Scientist: The target is a DUF6922 domain-containing protein from the Microgenomates group.

Its sequence is: MSIPKFLQTYLASYDLSKMDIQRDKDIIITEILNKGDGKALDWLVKSYKRNEIKEIVSKPVRGSWMRSVLDYWIKVFDLDIPKLVYNKSIINLNPY

The starting 82-residue minibinder is: MSFLEQLEEAYKEVASGKNAEAVRKVFKGFSKGQFKEALSSPDAMPEYAEVSNKLLDAVKDPDDREAVVEDTREVSEKALFN

Predicted starting complex, target first:
């Protein structure tokens, strides 16, 4: 299944023609939860099961999350994430 | 008045020392259609998340804080998964 073209806005650094909905679900779910509008979020919940989305938030991708957004989704899914995993997941614009 | 504007007004009441009732009222009156409409523009998700987190931080009473967390969860869950 191809990734809808309208999602390019939220996946700006990716070539949608080379992405796979199952293989790249960690990236797709993460980016849409961070930046998606209502249309993108609607597509997300139709494309993945609730538990799949919850699992991505529970093991957040390294360096990929805005802190405020991760905090919000942690509350929505009632998650308890290890401190080290949480801290490593937050976007760091200064790699040093 | 938009959902984000209503939440910001409720934040002012909580920050001035009032209880969480103003926040609870906003969430209880908000339909899932209005929730998705509030997230219909670019960058709305980060802005909404920041306001929601700030509201929670302003609520001092643990029972009120728990109630606001439950309200936030309920609105988001129903808007997205139901």
């Amino acid at each position: 299944m191809s990734i809808p073209k309208f999602l390019q806005t939220y996946l700006a650094s990716y070539d949608l023609s080379k992405m796979d909905i199952q293989r790249d679900k960690d990236i797709i779910i993460t980016e849409i939860l961070n930046k998606g509008d209502g249309k993108a979020l609607d597509w997300l919940v139709k494309s993945y099961k609730r538990n799949e989305i919850k699992e991505i938030v529970s093991k957040p991708v390294r360096g990929s999350w805005m802190r405020s957004v991760l905090d919000y989704w942690i509350k929505v899914f009632d998650l308890d994430i290890p401190k080290l995993v949480y801290n490593k997941s937050i976007i760091n614009l200064n790699p040093y | 008045m938009s959902f984000l504007e209503q939440l910001e007004e409720a934040y002012k009441e909580v920050a001035s020392g009032k209880n969480a009732e103003a926040v609870r009222k906003v969430f209880k009156g908000f339909s899932k259609g209005q929730f998705k409409e509030a997230l219909s523009s670019p960058d709305a998700m980060p802005e909404y998340a920041e306001v929601s987190n700030k509201l929670l931080d302003a609520v001092k009473d643990p029972d009120d804080r728990e109630a606001v967390v439950e309200d936030t969860r309920e609105v988001s869950e129903k808007a997205l998964f139901n």

What is the site like?

Colleague: Mostly helical. The binder's third, fourth and fifth helices meet target Leu41, Val45, Tyr72, Trp73, Val76 and Phe77, along with charged Asp42, Arg50, Lys75 and Asp78. All structures and outcomes here are computed, not measured.

Scientist: With the starting binder as our reference, does combining Ala49 to Lys, Ser76 to Ile and Leu80 to Ile improve or worsen binding?

Colleague: It greatly worsens predicted binding. Ala49 originally sits against target Ser68, Val69 and Tyr72, Ser76 against Tyr72 and Val76, and Leu80 against Leu41 and Trp73. The variant has no reliable placement. Lysine may be too large, but any of the mutations could be responsible.

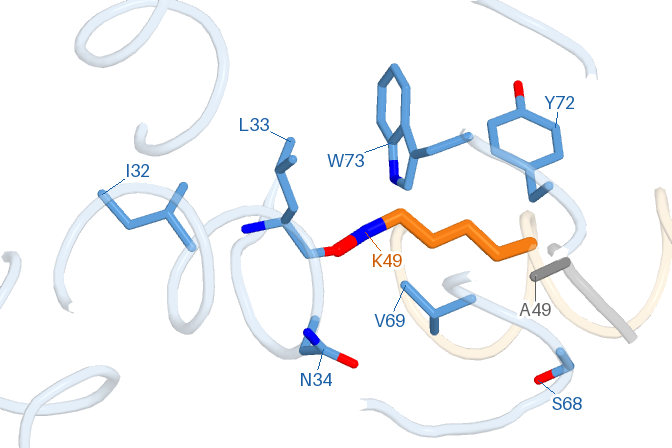
Ala49 to Lys, with the old side chain gray, the new orange, and target residues including Ser68, Val69 and Tyr72 blue. Only one of the repeated predictions is pictured each time, with dashes for its possible hydrogen bonds; the text goes by what most predictions agree on, which may be fewer bonds.

Scientist: Does Ser76 to Pro damage the interface?

Colleague: No, it is predicted to benefit binding, and becomes the reference. Serine's hydrogen bond to target Tyr72 goes, and proline nestles against Trp73 and Val76. Binder Ser52 now reaches target Tyr72, while Leu80 leaves Trp73. A compact nonpolar ring probably suits this hydrophobic patch.

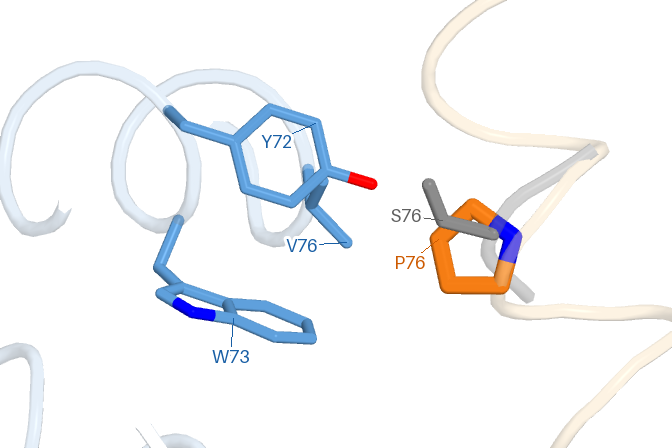
Ser76 to Pro beside target Tyr72, Trp73 and Val76.

Scientist: Is a design with Met45 to Arg, Glu77 to Lys, Ala79 to Ser and Phe81 to Arg a weaker or stronger partner?

Colleague: Much weaker, the predictions suggest, with no dependable pose. In the reference, Met45 and Phe81 cover target aromatics, Glu77 pairs with target Arg50, and Ala79 has no steady contact. The new positive charges may both spoil packing and repel Arg50.

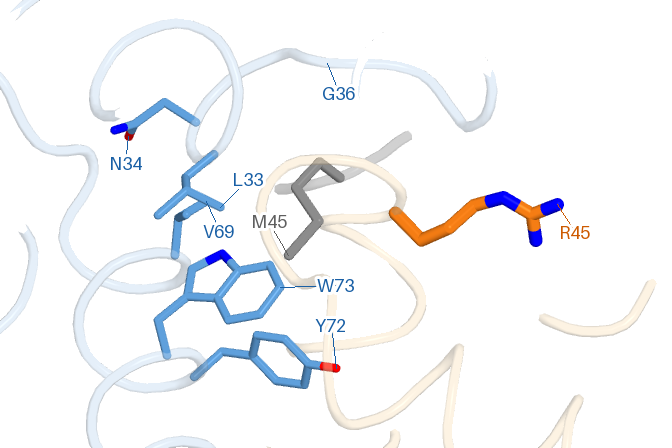
Met45 to Arg, overlaid on the earlier pose, near target Asn34, Tyr72 and Trp73.

Scientist: Does Leu80 to Lys strengthen or weaken the complex?

Colleague: It sharply weakens the modelled complex. Leucine rests on target Leu41 from the fifth helix, whereas the lysine variant finds no convincing fit, probably because burying a charge there is costly.

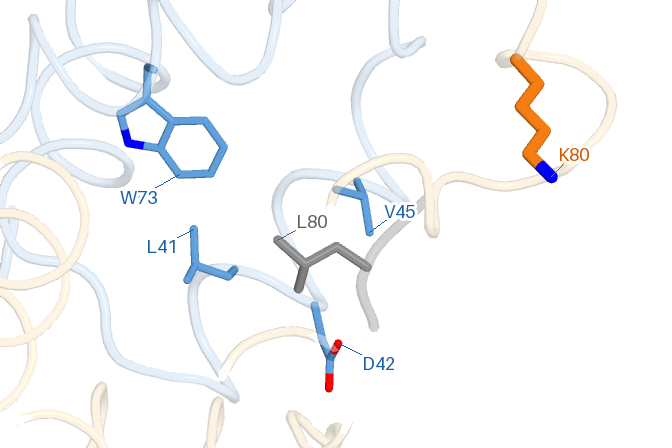
Leu80 to Lys, overlaid on the earlier pose, near target Leu41 and Val45.

Scientist: How should Leu39 to Lys, Ser40 to Leu and Glu50 to Ile together rank?

Colleague: Far below the reference in predicted binding. Leu39 normally touches target Asp37 and shares a backbone hydrogen bond with Gly38, while Ser40 and Glu50 only graze the target. The variant's placement is uncertain, leaving the cause unclear.

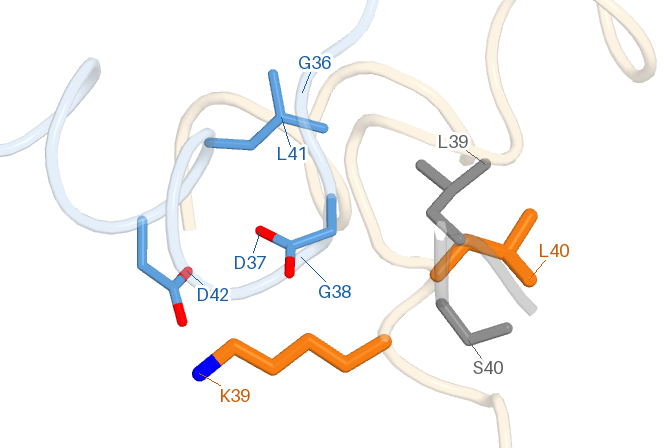
Leu39 to Lys and Ser40 to Leu, overlaid on the earlier pose, near target Asp37 and Gly38.

Scientist: Does Pro46 to Trp with Ser52 to Tyr improve or worsen binding?

Colleague: It worsens computed binding. Both fourth-helix positions keep their target partners, Met66 and Val69 for 46 and Tyr72 for 52. Binder Met45 leaves target Asn34 and Val69 and gains a backbone bond to Gly36, so the bulky rings may disturb neighboring packing.

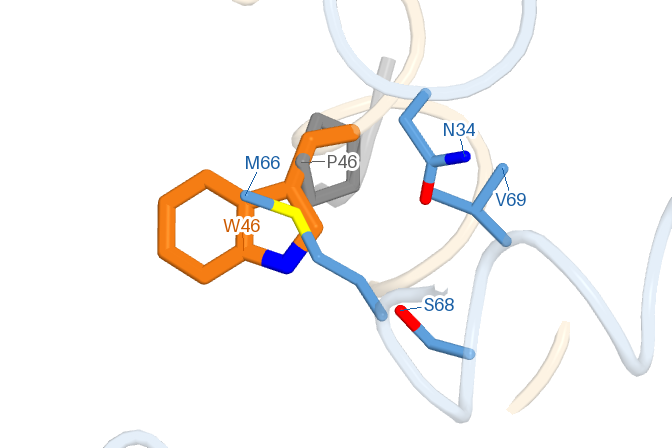
Pro46 to Trp beside target Met66 and Val69.

Scientist: Would Met45 to Arg, Pro46 to Lys and Arg73 to Glu damage the interface?

Colleague: Yes, binding is expected to suffer. The pose shifts, although Arg45 still lies against target Tyr72 and Trp73, and Lys46 against Met66. Glu73 loses arginine's hydrogen bond to the target Lys75 backbone and turns a salt bridge with Asp78 into a likely repulsion.

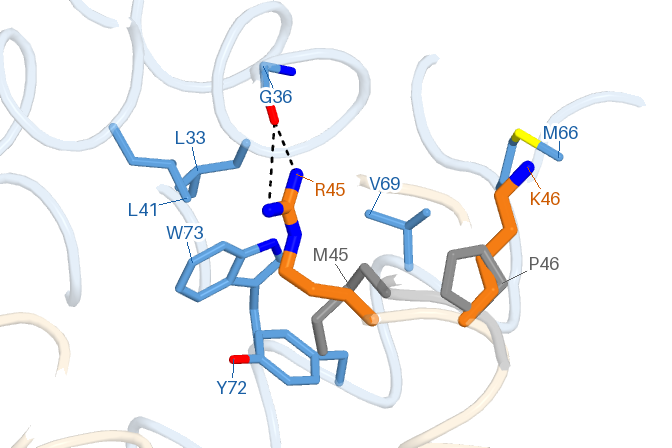
Met45 to Arg and Pro46 to Lys, with the old binder overlaid on the new pose, near target Met66, Tyr72 and Trp73.

Scientist: Is the Leu80 to Gln variant a weaker or stronger partner?

Colleague: Far weaker, by prediction. With leucine no longer against target Leu41, no trustworthy pose emerges. Glutamine is neutral, so its shared problem with lysine is probably polarity.

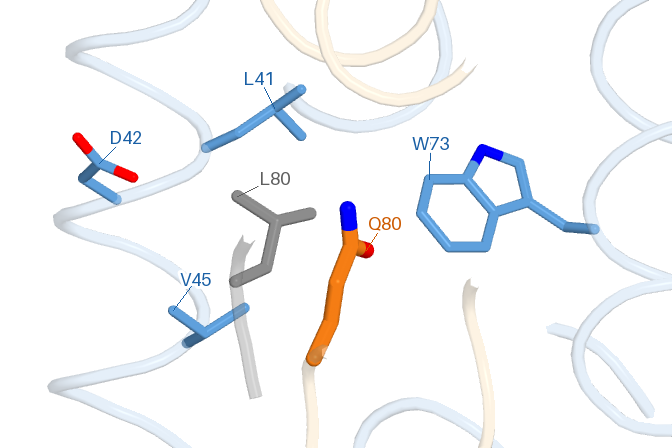
Leu80 to Gln near target Leu41 and Val45.

Scientist: Does Lys36 to Leu with Pro46 to Lys strengthen or weaken the complex?

Colleague: It strengthens the predicted complex, and both mutations enter the reference. Leu36, on the third helix, gives up a salt bridge to target Asp42 but reaches hydrophobic Leu41, while binder Lys32 takes over the bridge. Lys46 keeps target Met66 and loses Val69. The added nonpolar contact may help, though neither mutation is isolated.

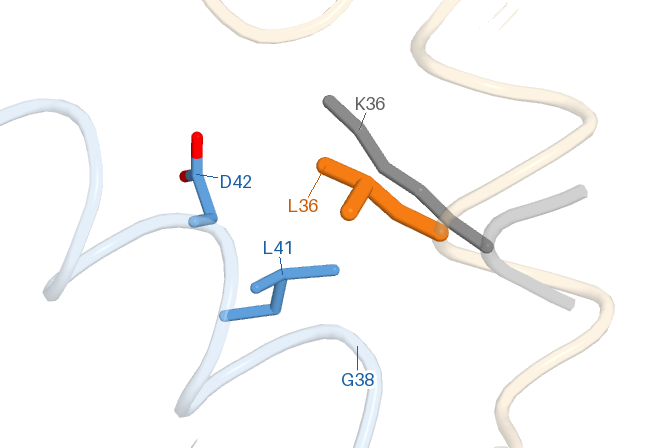
Lys36 to Leu beside target Gly38, Leu41 and Asp42.

Scientist: Where does a design with Leu55 to Ile, Val69 to Leu and Thr72 to Ile rank?

Colleague: Above the reference in predicted binding, so it takes over. Ile72 lies against target Tyr72 where threonine made a backbone hydrogen bond, Leu69 keeps touching target Lys75, and position 55 stays off the interface. Binder Tyr48 and Asn53 gain hydrogen bonds to target Tyr72 and Lys75, while Leu36 leaves Leu41 and Asp42. The helices may settle more snugly around Tyr72.

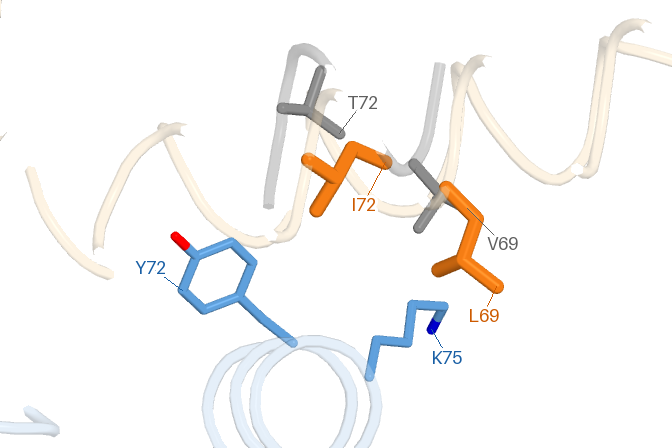
Thr72 to Ile and Val69 to Leu beside target Tyr72 and Lys75.

Scientist: Can you tell me whether Arg73 to Lys with Phe81 to Met improves or worsens binding?

Colleague: It worsens modelled binding severely. Lys73 still touches target Val76 but loses the Asp78 salt bridge and Lys75 backbone bond. Met81 retains phenylalanine's target neighbors, Val45, Arg50 and Phe77. Matching charge and hydrophobicity may not replace arginine's forked tip and phenylalanine's flat ring.

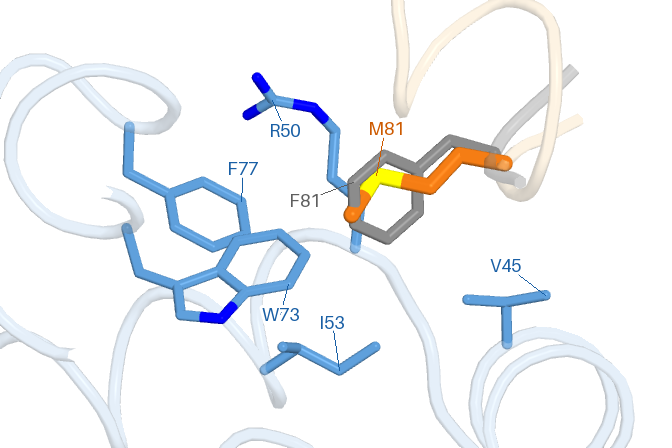
Phe81 to Met among target Val45, Arg50 and Phe77.

Scientist: Does Leu36 to Tyr with Phe81 to His damage the interface?

Colleague: Yes, predicted binding suffers badly. Tyr36 stays on target Gly38, but binder Lys32 loses its salt bridge, and His81 holds none of phenylalanine's contacts. A smaller, more polar ring plausibly fits that hydrophobic patch poorly.

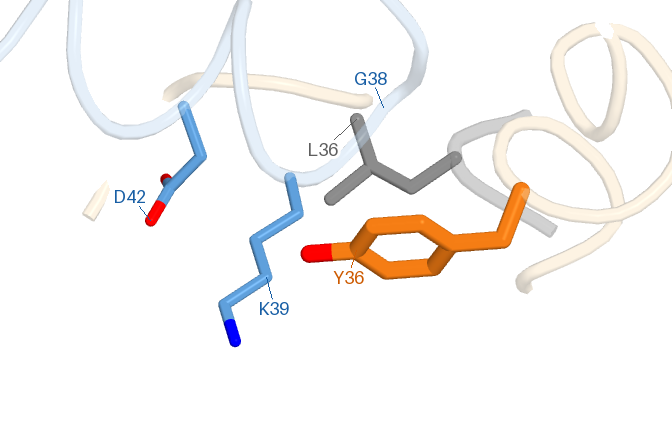
Leu36 to Tyr near target Gly38, Lys39 and Asp42.

Scientist: Is the Val51 to Leu variant a weaker or stronger partner?

Colleague: Apparently neither, as computed, so the reference stays. Neither side chain makes steady target contact from this fourth-helix position.

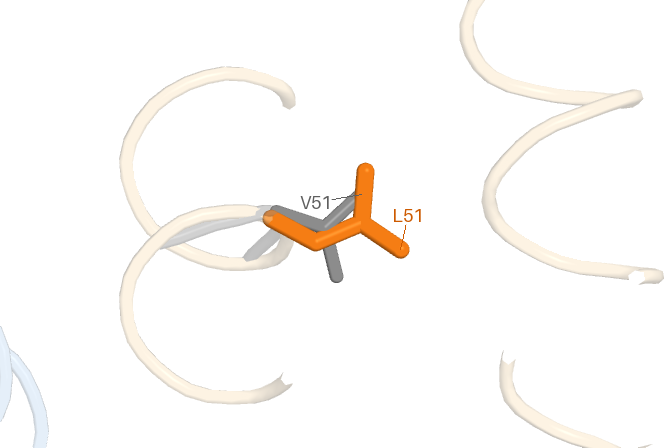
Val51 to Leu, with no target residue close enough to draw.

Scientist: Does Tyr48 to Phe with Leu80 to Phe strengthen or weaken the complex?

Colleague: It is predicted to weaken it. Phe48 still meets target Tyr72 but lacks the hydroxyl for their hydrogen bond, and Phe80 touches target Leu41 and Val45 just as leucine does. The missing hydroxyl or the extra bulk could be responsible.

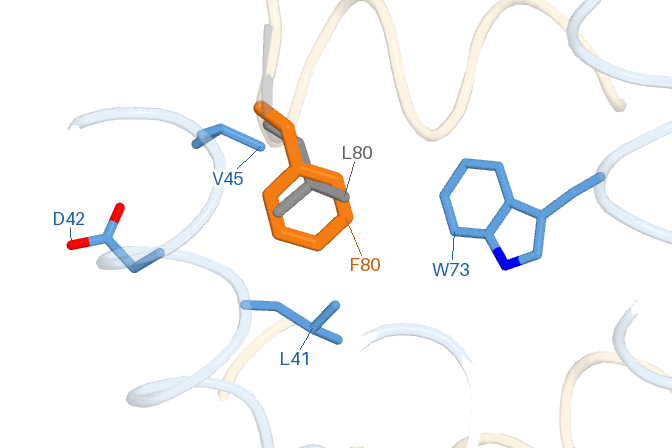
Leu80 to Phe beside target Leu41 and Val45.

Scientist: How should Lys46 to Ala, Pro76 to Ile and Phe81 to Tyr together rank?

Colleague: Far below the reference in computed binding. Ala46 keeps target Met66, Ile76 adds Tyr72, and Tyr81 loses Phe77. Binder Arg73 also loses its bridge to target Asp78, so the larger side chains may unseat the fifth helix.

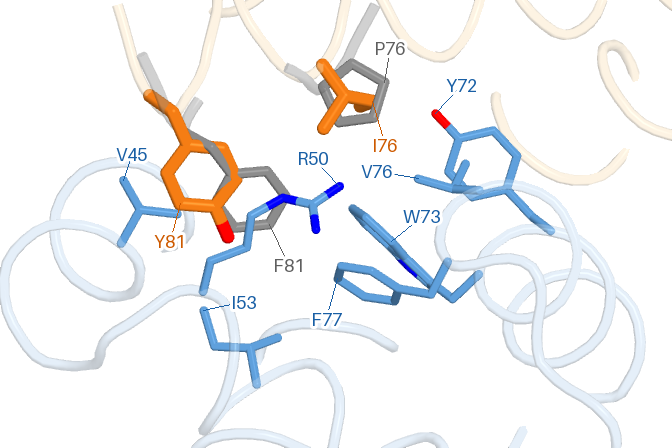
Phe81 to Tyr and Pro76 to Ile near target Val45, Trp73, Val76 and Phe77.

Scientist: Do Ala44 to Gly, Glu47 to Ala, Lys54 to Arg and Asp64 to Glu improve or worsen binding?

Colleague: They improve predicted binding, and all join the reference. None of these positions steadily touches the target before or after, and binder Leu39 and Tyr48 actually lose their hydrogen bonds to it. The contacts don't explain this gain.

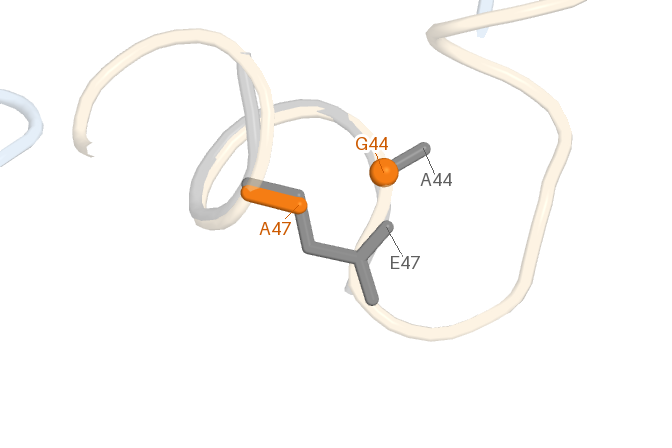
Ala44 to Gly and Glu47 to Ala, with no target residue close enough to draw.

Scientist: Would Leu36 to His with Leu39 to Lys damage the interface?

Colleague: Yes, binding is expected to suffer. His36 keeps target Gly38 and adds a hydrogen bond to Asp42, while Lys39 keeps target Asp37 and reaches Leu41. Those additions may not repay the cost of stripping water from polar side chains.

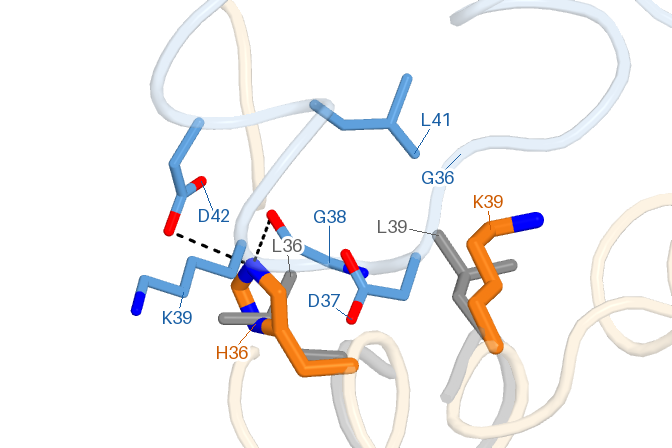
Leu39 to Lys and Leu36 to His near target Asp37, Gly38, Leu41 and Asp42.

Scientist: Which design is best overall?

Colleague: The one carrying Lys36 to Leu, Ala44 to Gly, Pro46 to Lys, Glu47 to Ala, Lys54 to Arg, Leu55 to Ile, Asp64 to Glu, Val69 to Leu, Thr72 to Ile and Ser76 to Pro. It is predicted to bind far better than the start, with a confidently modelled interface.

Its sequence is: MSFLEQLEEAYKEVASGKNAEAVRKVFKGFSKGQFLEALSSPDGMKAYAEVSNRILDAVKDPDEREAVLEDIREVPEKALFN

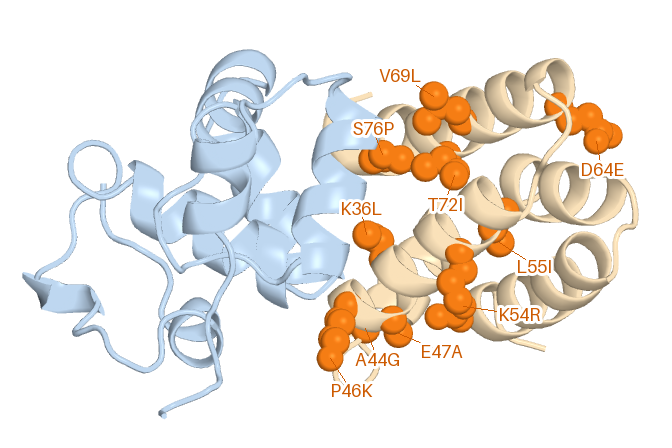
The final complex, with the target pale blue, the binder pale orange and side chains that differ from the start as orange spheres.

Scientist: So what does this target want from a binder?

Colleague: The predictions favor well-fitted nonpolar packing: binder Leu80 on target Leu41 and Val45, Phe81 on Val45, Arg50 and Phe77, and compact Pro76 on Val76. Binder Met45, Tyr48, small Ala49 and Ile72 surround target Tyr72, while Leu36 and Leu39 cover the target's Asp37 and Gly38 loop. Among polar contacts, they favor binder Arg73 paired with target Asp78, Glu77 with Arg50, and Asn53 with Ser68 and Lys75.

Most clearly, they argue against polar side chains at binder position 80. They also disfavor replacing Phe81 or Arg73, putting charge at 39, 45 or 49, and adding large rings at 46 and 52, though those lessons come from combined mutations and are less certain.